The target is pyridoxamine 5'-phosphate oxidase from Bdellovibrionota, an enzyme of vitamin B6 metabolism. The site combines a polar, acidic helix face with neighboring strands and exposed hydrophobic side chains, and the binder is a 121-residue nanobody. All structures and binding outcomes here are computed, and none comes from an assay.

Target sequence: MTSVPFQNPYDFFSSCFDQAKAAGLPQHDSMVLITATKDARPSGRMVLLKGVVFNQDFRFFTNYESRKAGELIENPRAQLLFYWPHLGRQIRVEGAIEKLSAEDSGAYWNSRGRGSQIGAVASEQSHPLDSYEAMETRVAELTRSFEGQPIPRPERWGGFALKAEYFEFWEDRVNRLHERFTYQREAGKWKIGRLWP

Starting nanobody: QVQLVESGGGLVQAGGSLRLSCAASGFTFSDNPMYWYRQAPGKEREWVAAIYPSGSSTRYADSVKGRFTISRDNAKNTVYLQMNSLKPEDTAVYYCNVPPFFSFPLGSDYWGQGTQVTVSA

Computed backbone of the complex, before any changes:
């Protein structure tokens, strides 16, 4: 039996992530965020991973009025799915969701480029848009109005933290004998397992 | 404030050895992976080695595997790179790094100023 490569799943994730980054994979920081309403209607979309706090959480940022945010507020559980086909790897991370503090969301906002900030101020993600031309006009207006000034973070824009309770690491192997390592949070420790292919 | 200070570089003949150190402060050292990168003149910065918070999990670039060993001392907040069987192509400025995904707030890598390693033929 091949020994487990890592005892801590945050170590394992970090190793997989730094390999994807080093290989120059496009969108190596992209993940599927899977949410559900309380009555189990699932929804999924791509988001960017923006931070990992060791042994604590995975972080991303969005408009709090978006469909995904509404589902997370109603039902604060989610799964993240990373897929790097060039490396033959898939990672699933599952757990409870919390909003980040205004301080933490503000710190990230201040690190963003101005174009991204303007885009966030202009955007009403997941709401109807009258036209693409209306969006371009709004962006141009905001760009002019903020010229030479700091752009404040909208209160509707901020972060979420997924507190990981479960990891699954999938690795492609010859003859379809891929390995699947699981990590389940139990009483402050990680219970490590394997699943059949 | 995060600070990373590399030391231990110098001039060495091919086949020789050096030990680099990186003293870290301003974050919870034991909770973070630590990385070594290097940048040769006229080349892009490249990853060399990683050590994860457990201290027993490590990774190496193929070009240095078997010759370099990364280690950490959590009591001293220090990461080391033992470089053996050095070659002229190992000549570079070596940097210690804490990646942004394990440093909060997000948005910036943290890098030291680097230490020069020069390997003469």
């Amino acid at each position: 039996m091949t020994s487990v490569p890592f005892q801590n799943p945050y170590d394992f994730f970090s190793s997989c992530f730094d390999q994807a980054k080093a290989a120059g994979l496009p969108q190596h920081d992209s993940m599927v965020l899977i949410t559900a309403t309380k009555d189990a209607r699932p929804s999924g979309r791509m988001v960017l991973l923006k931070g990992v706090v060791f042994n604590q959480d995975f972080r991303f940022f969005t408009n709090y009025e978006s469909r995904k945010a509404g589902e997370l507020i109603e039902n604060p559980r989610a799964q993240l799915l990373f897929y790097w086909p060039h490396l033959g790897r898939q990672i699933r991370v599952e757990g409870a969701i919390e909003k980040l503090s205004a301080e933490d969301s503000g710190a990230y906002w201040n690190s963003r480029g101005r174009g991204s900030q303007i885009g966030a101020v202009a955007s009403e993600q997941s709401h109807p848009l009258d036209s693409y031309e209306a969006m371009e006009t709004r962006v141009a207006e905001l760009t002019r109005s903020f010229e030479g000034q700091p752009i404040p973070r909208p209160e509707r824009w901020g972060g979420f933290a997924l507190k990981a309770e479960y990891f699954e690491f999938w690795e492609d192997r010859v003859n379809r004998l891929h390995e699947r390592f699981t990590y389940q949070r139990e009483a402050g420790k990680w219970k490590i397992g394997r699943l059949w292919p | 404030q995060v600070q990373l200070v590399e030391s231990g570089g110098g001039l060495v003949q091919a086949g020789g050895s050096l030990r680099l150190s990186c003293a870290a402060s301003g974050f919870t050292f034991s909770d973070n992976p630590m990385y070594w990168y290097r940048q040769a003149p006229g080349k892009e910065r490249e990853w060399v080695a990683a050590i994860y918070p457990s201290g027993s999990s490590t990774r190496y670039a193929d070009s240095v595997k078997g010759r370099f060993t990364i280690s950490r001392d959590n009591a001293k907040n220090t990461v080391y790179l033992q470089m053996n069987s050095l070659k002229p192509e190992d000549t570079a400025v070596y940097y210690c790094n804490v990646p942004p995904f394990f440093s909060f707030p997000l948005g910036s890598d943290y890098w030291g100023q680097g230490t020069q390693v020069t390997v003469s033929a």

Numbering runs sequentially along each chain rather than following an antibody scheme. In the starting binder's CDR1, Y35 hydrogen-bonds to target D18, and D31 rests against target F54. In CDR2, Y52 lies across target F6, D11, S14 and S15, while S54 hydrogen-bonds to target D11. CDR3 contributes the rings of F101, F102 and F104. Each variant is made from and compared with the baseline, the best design so far. Edits always refer to the binder.

Q: Hypothetically, would Y52N make this binder worse at binding the target or better?

A: Far worse, the prediction says. Tyrosine in this CDR2 position covers target F6, D11, S14 and S15, whereas the asparagine variant cannot be reliably placed on the target. In this design, the smaller amide may leave too much surface uncovered.

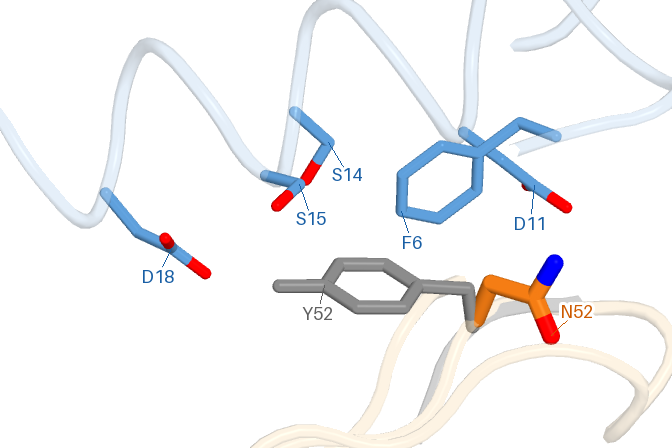
Y52N laid onto the baseline pose near target F6, D11, S14 and S15, with the old side chain gray, the new one orange and target residues blue. Each close-up shows one of several predicted models, with close polar atoms joined by dashes; only those that persist from model to model count as bonds in the text.

Q: Is Y52W likely to make the binder stickier toward the target?

A: No, it is predicted to be far less sticky, and the modelled complex becomes uncertain. An aromatic ring alone is apparently not enough. Tryptophan's bulkier shape may fit poorly where tyrosine meets the target helix.

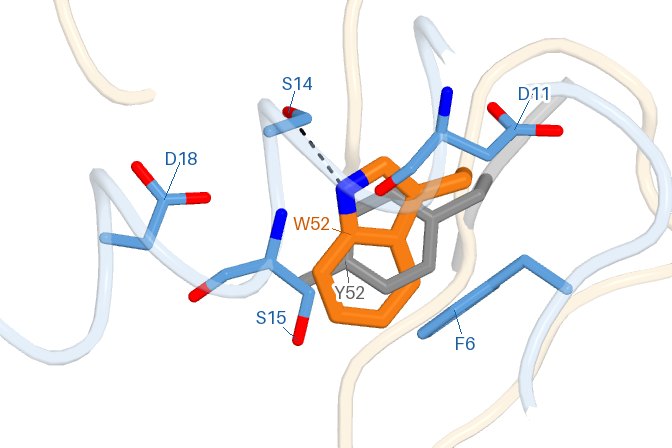
Y52W beside target F6, D11, S14, S15 and D18.

Q: Can you tell me whether P33W, R59T and G107P together damage the interface?

A: Yes, predicted binding suffers badly. In the baseline, binder P33 in CDR1 grazes target S14, binder R59 in CDR2 leans on target Q19, and G107 in CDR3 makes no lasting contact. The variant has no dependable placement. Added bulk, a lost contact or a stiffer loop could each be responsible.

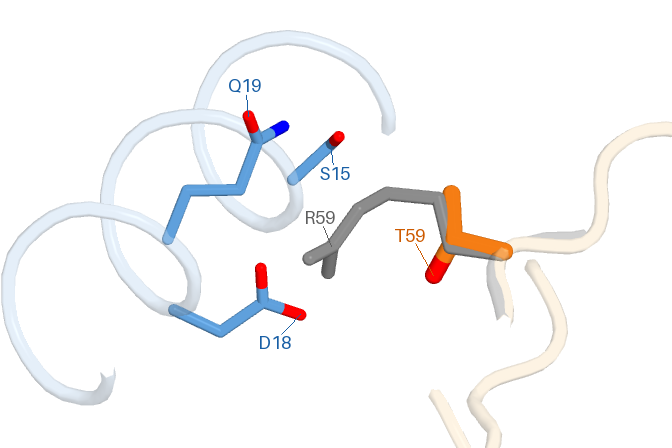
R59T laid onto the baseline pose near target S15, D18 and Q19.

Q: So if I introduce F101W and L106R, does binding go down?

A: No, predicted binding holds about steady. In CDR3, W101 still touches target F17 but loses the backbone hydrogen bond to target V52. R106 forms a salt bridge with target D29 where leucine had no stable contact, yet it also brings positive charge close to target K50. Gains and losses may cancel, and neither edit is kept.

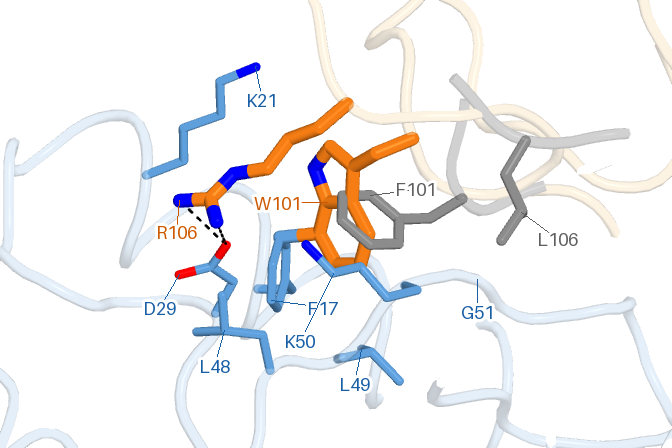
F101W and L106R among target residues including F17, D29 and K50.

Q: Could S54Q weaken the interaction with the target?

A: Yes, it is expected to weaken it greatly. Serine's short side chain hydrogen-bonds to target D11, and with glutamine no convincing complex emerges. Glutamine can also donate hydrogen bonds, so its extra length may be the problem.

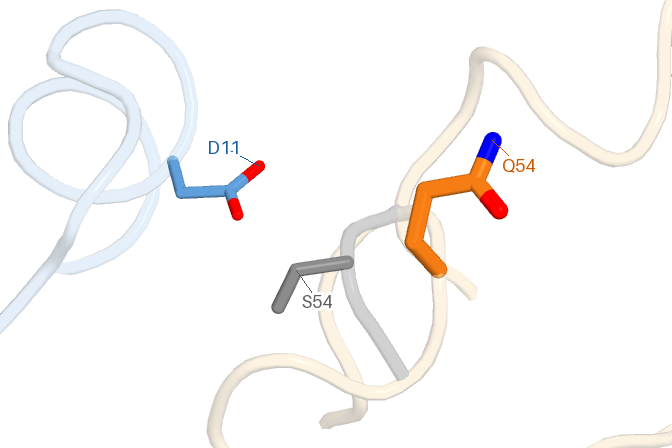
S54Q laid onto the baseline pose beside target D11.

Q: For the Y35K, Y52T and G107D variant, which way does binding move, if at all?

A: Sharply downward in the prediction, with no trustworthy binding geometry. Both tyrosines lying against the target helix are replaced, and CDR3 gains a charge. Lysine could in principle pair with target D18, the partner of binder Y35, but that possibility does not rescue this combination.

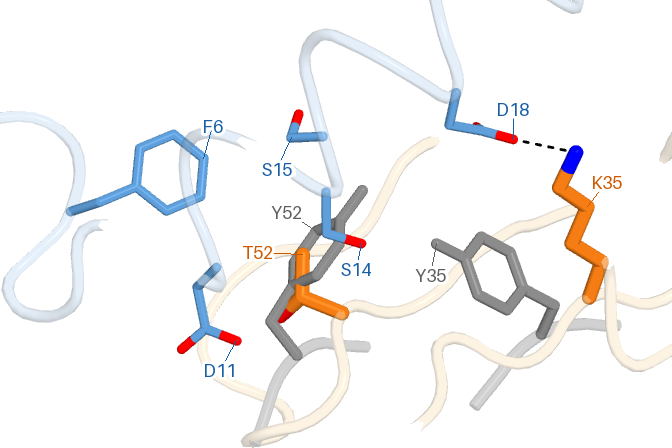
Y52T and Y35K near target F6, D11, S14, S15 and D18.

Q: Hypothetically, would F101V with F102Y make binding worse or better?

A: Better, as modelled. V101 keeps the contact with target F17 and the backbone bond to target V52, and it also nestles against target L49 and G51. Y102 retains phenylalanine's contacts with target S14 and V52 while adding hydrogen bonds to target D18 and the S14 backbone. A hydroxyl seems well suited to this polar helix, although the two edits' contributions cannot be separated. Both enter the baseline.

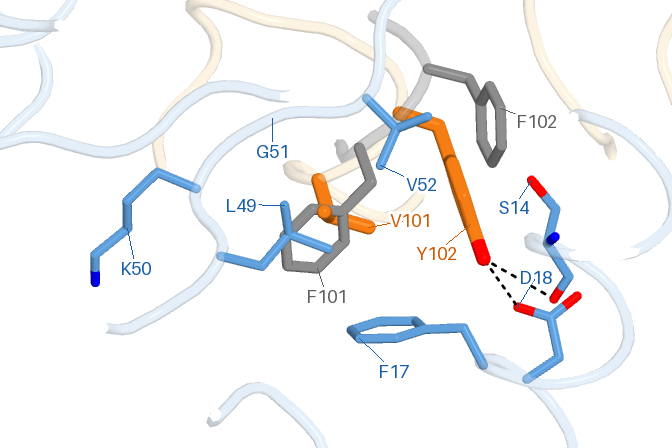
F101V and F102Y with target S14, F17, D18, L49, G51 and V52.

Q: Can you tell me whether S54P, Y102I and F104Y damage the interface?

A: Yes, computed binding suffers heavily, and the binder's position becomes unclear. Baseline S54 bonds to target D11 through both side chain and backbone, and proline can donate neither bond. Isoleucine lacks the hydroxyl that Y102 offers target D18. F104, which sits against target V53, R59, F61, L100 and Y108, changes too, so no single edit takes the blame.

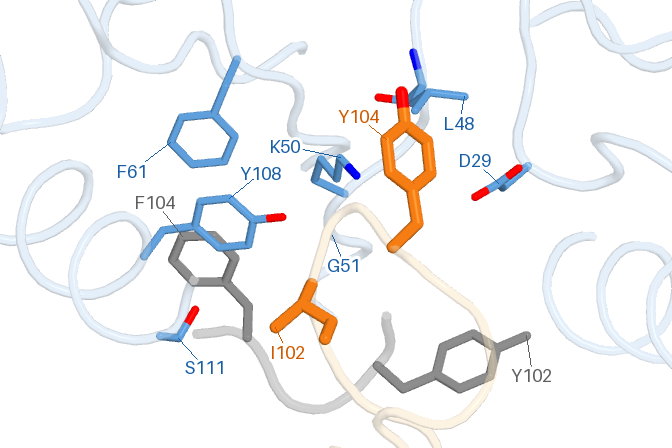
F104Y and Y102I laid onto the baseline pose, with target residues including K50, F61 and Y108.

Q: So if I introduce Y52N and F104Y, does binding go down?

A: Yes, predicted binding drops steeply. In this baseline, binder Y52 covers target D11, S14 and S15 and hydrogen-bonds to D18, while binder F104 occupies a largely hydrophobic patch. The variant yields no reliable structure to show which change matters more.

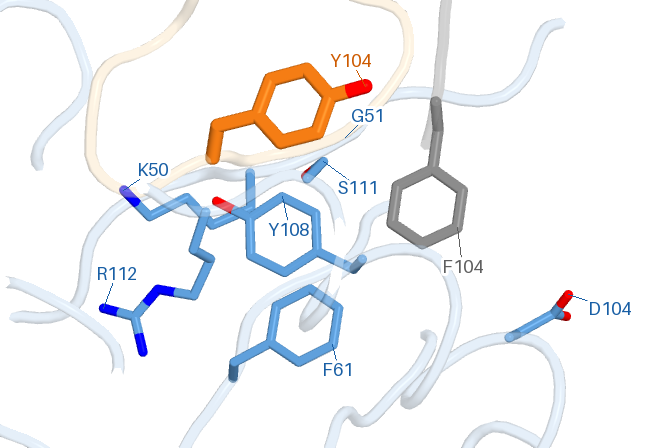
F104Y laid onto the baseline pose near target F61, D104, Y108 and S111.

Q: Could Y52N alone weaken this baseline's interaction with the target?

A: Yes, a large loss is predicted, again without a well-defined complex. F104Y is therefore not needed for the drop. This baseline seems to depend on tyrosine's coverage of the helix, its bond to target D18, or both.

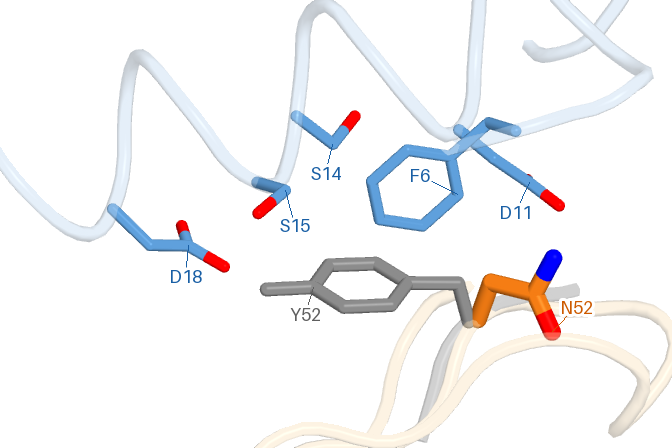
Y52N laid onto the baseline pose near target D11, S14, S15 and D18.

Q: For the P53D, L106M and G107N variant, what is the direction of any change in binding?

A: Downward: modelled binding deteriorates greatly, and the binder has no clear placement. Binder P53 rests against target F54, whereas L106 and G107 only brush target S111. A charged aspartate may be a poor neighbor for that phenyl ring, though the CDR3 edits could also disturb their loop.

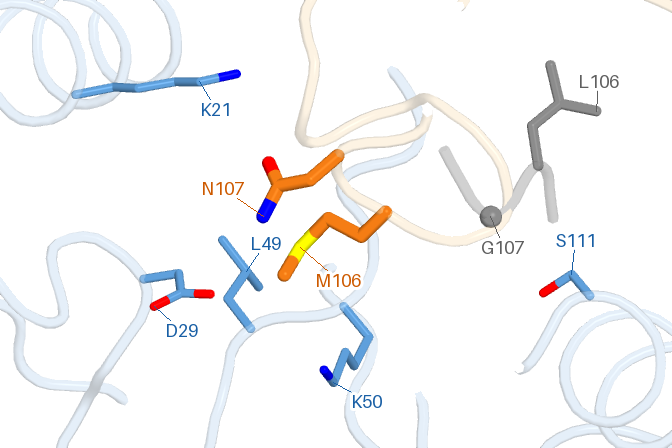
L106M and G107N laid onto the baseline pose near target D29, K50 and S111.

Q: Hypothetically, would V101M make this binder worse or better?

A: Better, by prediction. Methionine preserves valine's contacts with target F17, L49 and G51, along with the backbone bond to target V52, and it now presses against K50 and V52 as well. Its long, flexible side chain plausibly follows the strand more closely. V101M joins the baseline.

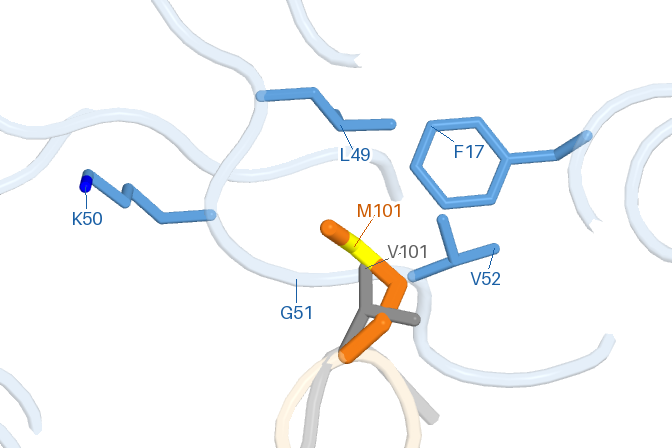
V101M against target F17, L49, K50, G51 and V52.

Q: Are M101F and Y102H likely to make the binder stickier?

A: No, it is expected to be far less sticky. F101 keeps target F17 and V52, including the backbone bond, but loses L49, K50 and G51. H102 hydrogen-bonds to target S14 but gives up tyrosine's bond to target D18 and its contact with V52. A new salt bridge between binder D109 and target K21 apparently cannot compensate.

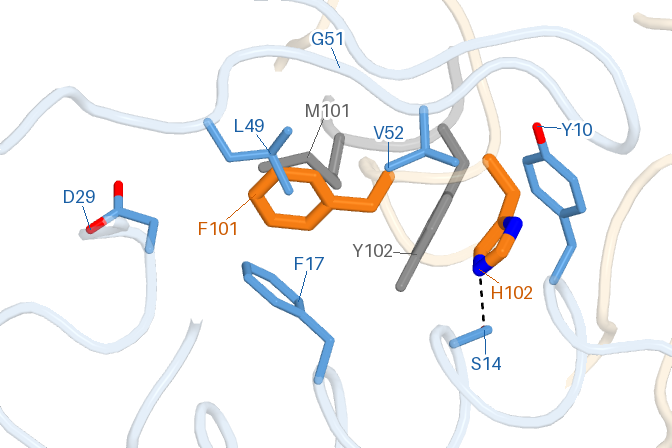
M101F and Y102H with target residues including S14, F17, L49 and V52.

Q: Can you tell me whether Y52N, P100A and F104Y damage the interface?

A: No, they benefit predicted binding, and all three are kept. The CDR2 contacts rearrange. N52 gives up tyrosine's contacts with target S14, S15 and D18, instead hydrogen-bonding to target D11 and touching target F54. Binder R59 now forms a salt bridge with target D18 and meets target F6, while binder S57 settles against D11. Binder S54 loses its bonds to D11, and binder D31 leaves target F54.

In CDR3, A100 has no lasting contact where proline skimmed target K50. Y104 keeps target R59 and trades target F61 and Y108 for V53. Y52N with F104Y fared badly earlier, so A100, M101 or both may permit the new arrangement, though the contacts do not show how.

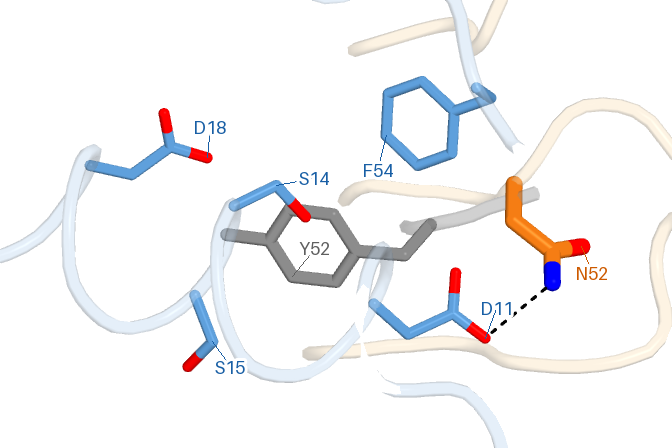
Y52N beside target D11, S14, S15, D18 and F54.

Q: So if I introduce M101F by itself, does binding go down?

A: Yes, computed binding drops, and methionine stays. Phenylalanine touches the same target residues, F17 and L49 through V52, and keeps the backbone bond. The contacts do not explain the loss, though a rigid ring may fit less comfortably.

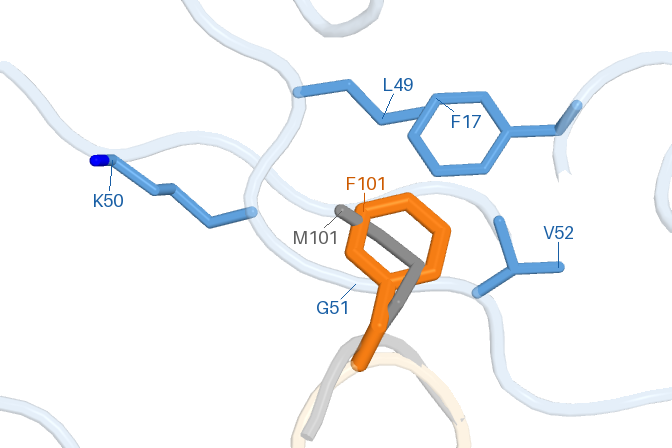
M101F against target F17, L49, K50, G51 and V52.

The best design overall carries Y52N, P100A, F101M, F102Y and F104Y. It is predicted to bind far better than the start, with a confidently modelled interface.

Final sequence: QVQLVESGGGLVQAGGSLRLSCAASGFTFSDNPMYWYRQAPGKEREWVAAINPSGSSTRYADSVKGRFTISRDNAKNTVYLQMNSLKPEDTAVYYCNVPAMYSYPLGSDYWGQGTQVTVSA

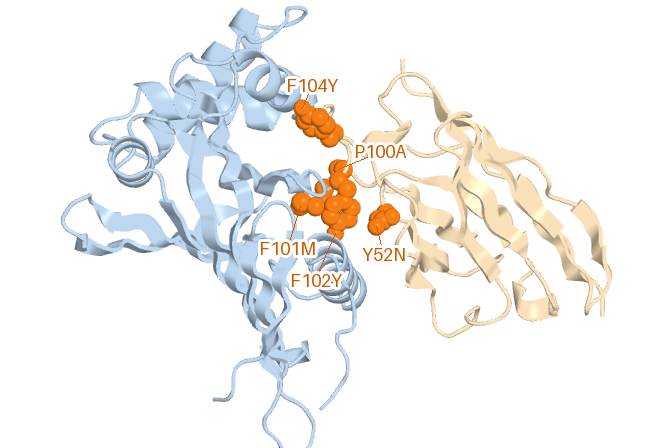
The whole final complex, with the target pale blue, the binder pale orange and side chains that differ from the start as orange spheres.

Against this target, the predictions favor a flexible hydrophobic side chain at binder position 101, lying along target F17 and L49 through V52, with its backbone bonded to V52. Methionine does better there than valine or phenylalanine. They also favor polar partners for the acidic helix: binder Y35, Y102 and R59 around target D18, and a short hydrogen-bond donor beside target D11. Binder P33 and P53 provide nonpolar contact with target F54, while an aromatic residue at 104 meets target V53 and R59.

The predictions argue against tryptophan at binder position 52 and glutamine at 54. Replacing Y35, P53, R59 or Y102 also looks risky, though that evidence comes only from combined edits. Above all, position 52 depends on its context: asparagine is favored only in the design that also carries A100, M101 and Y104, and tyrosine is preferred in every other setting tried.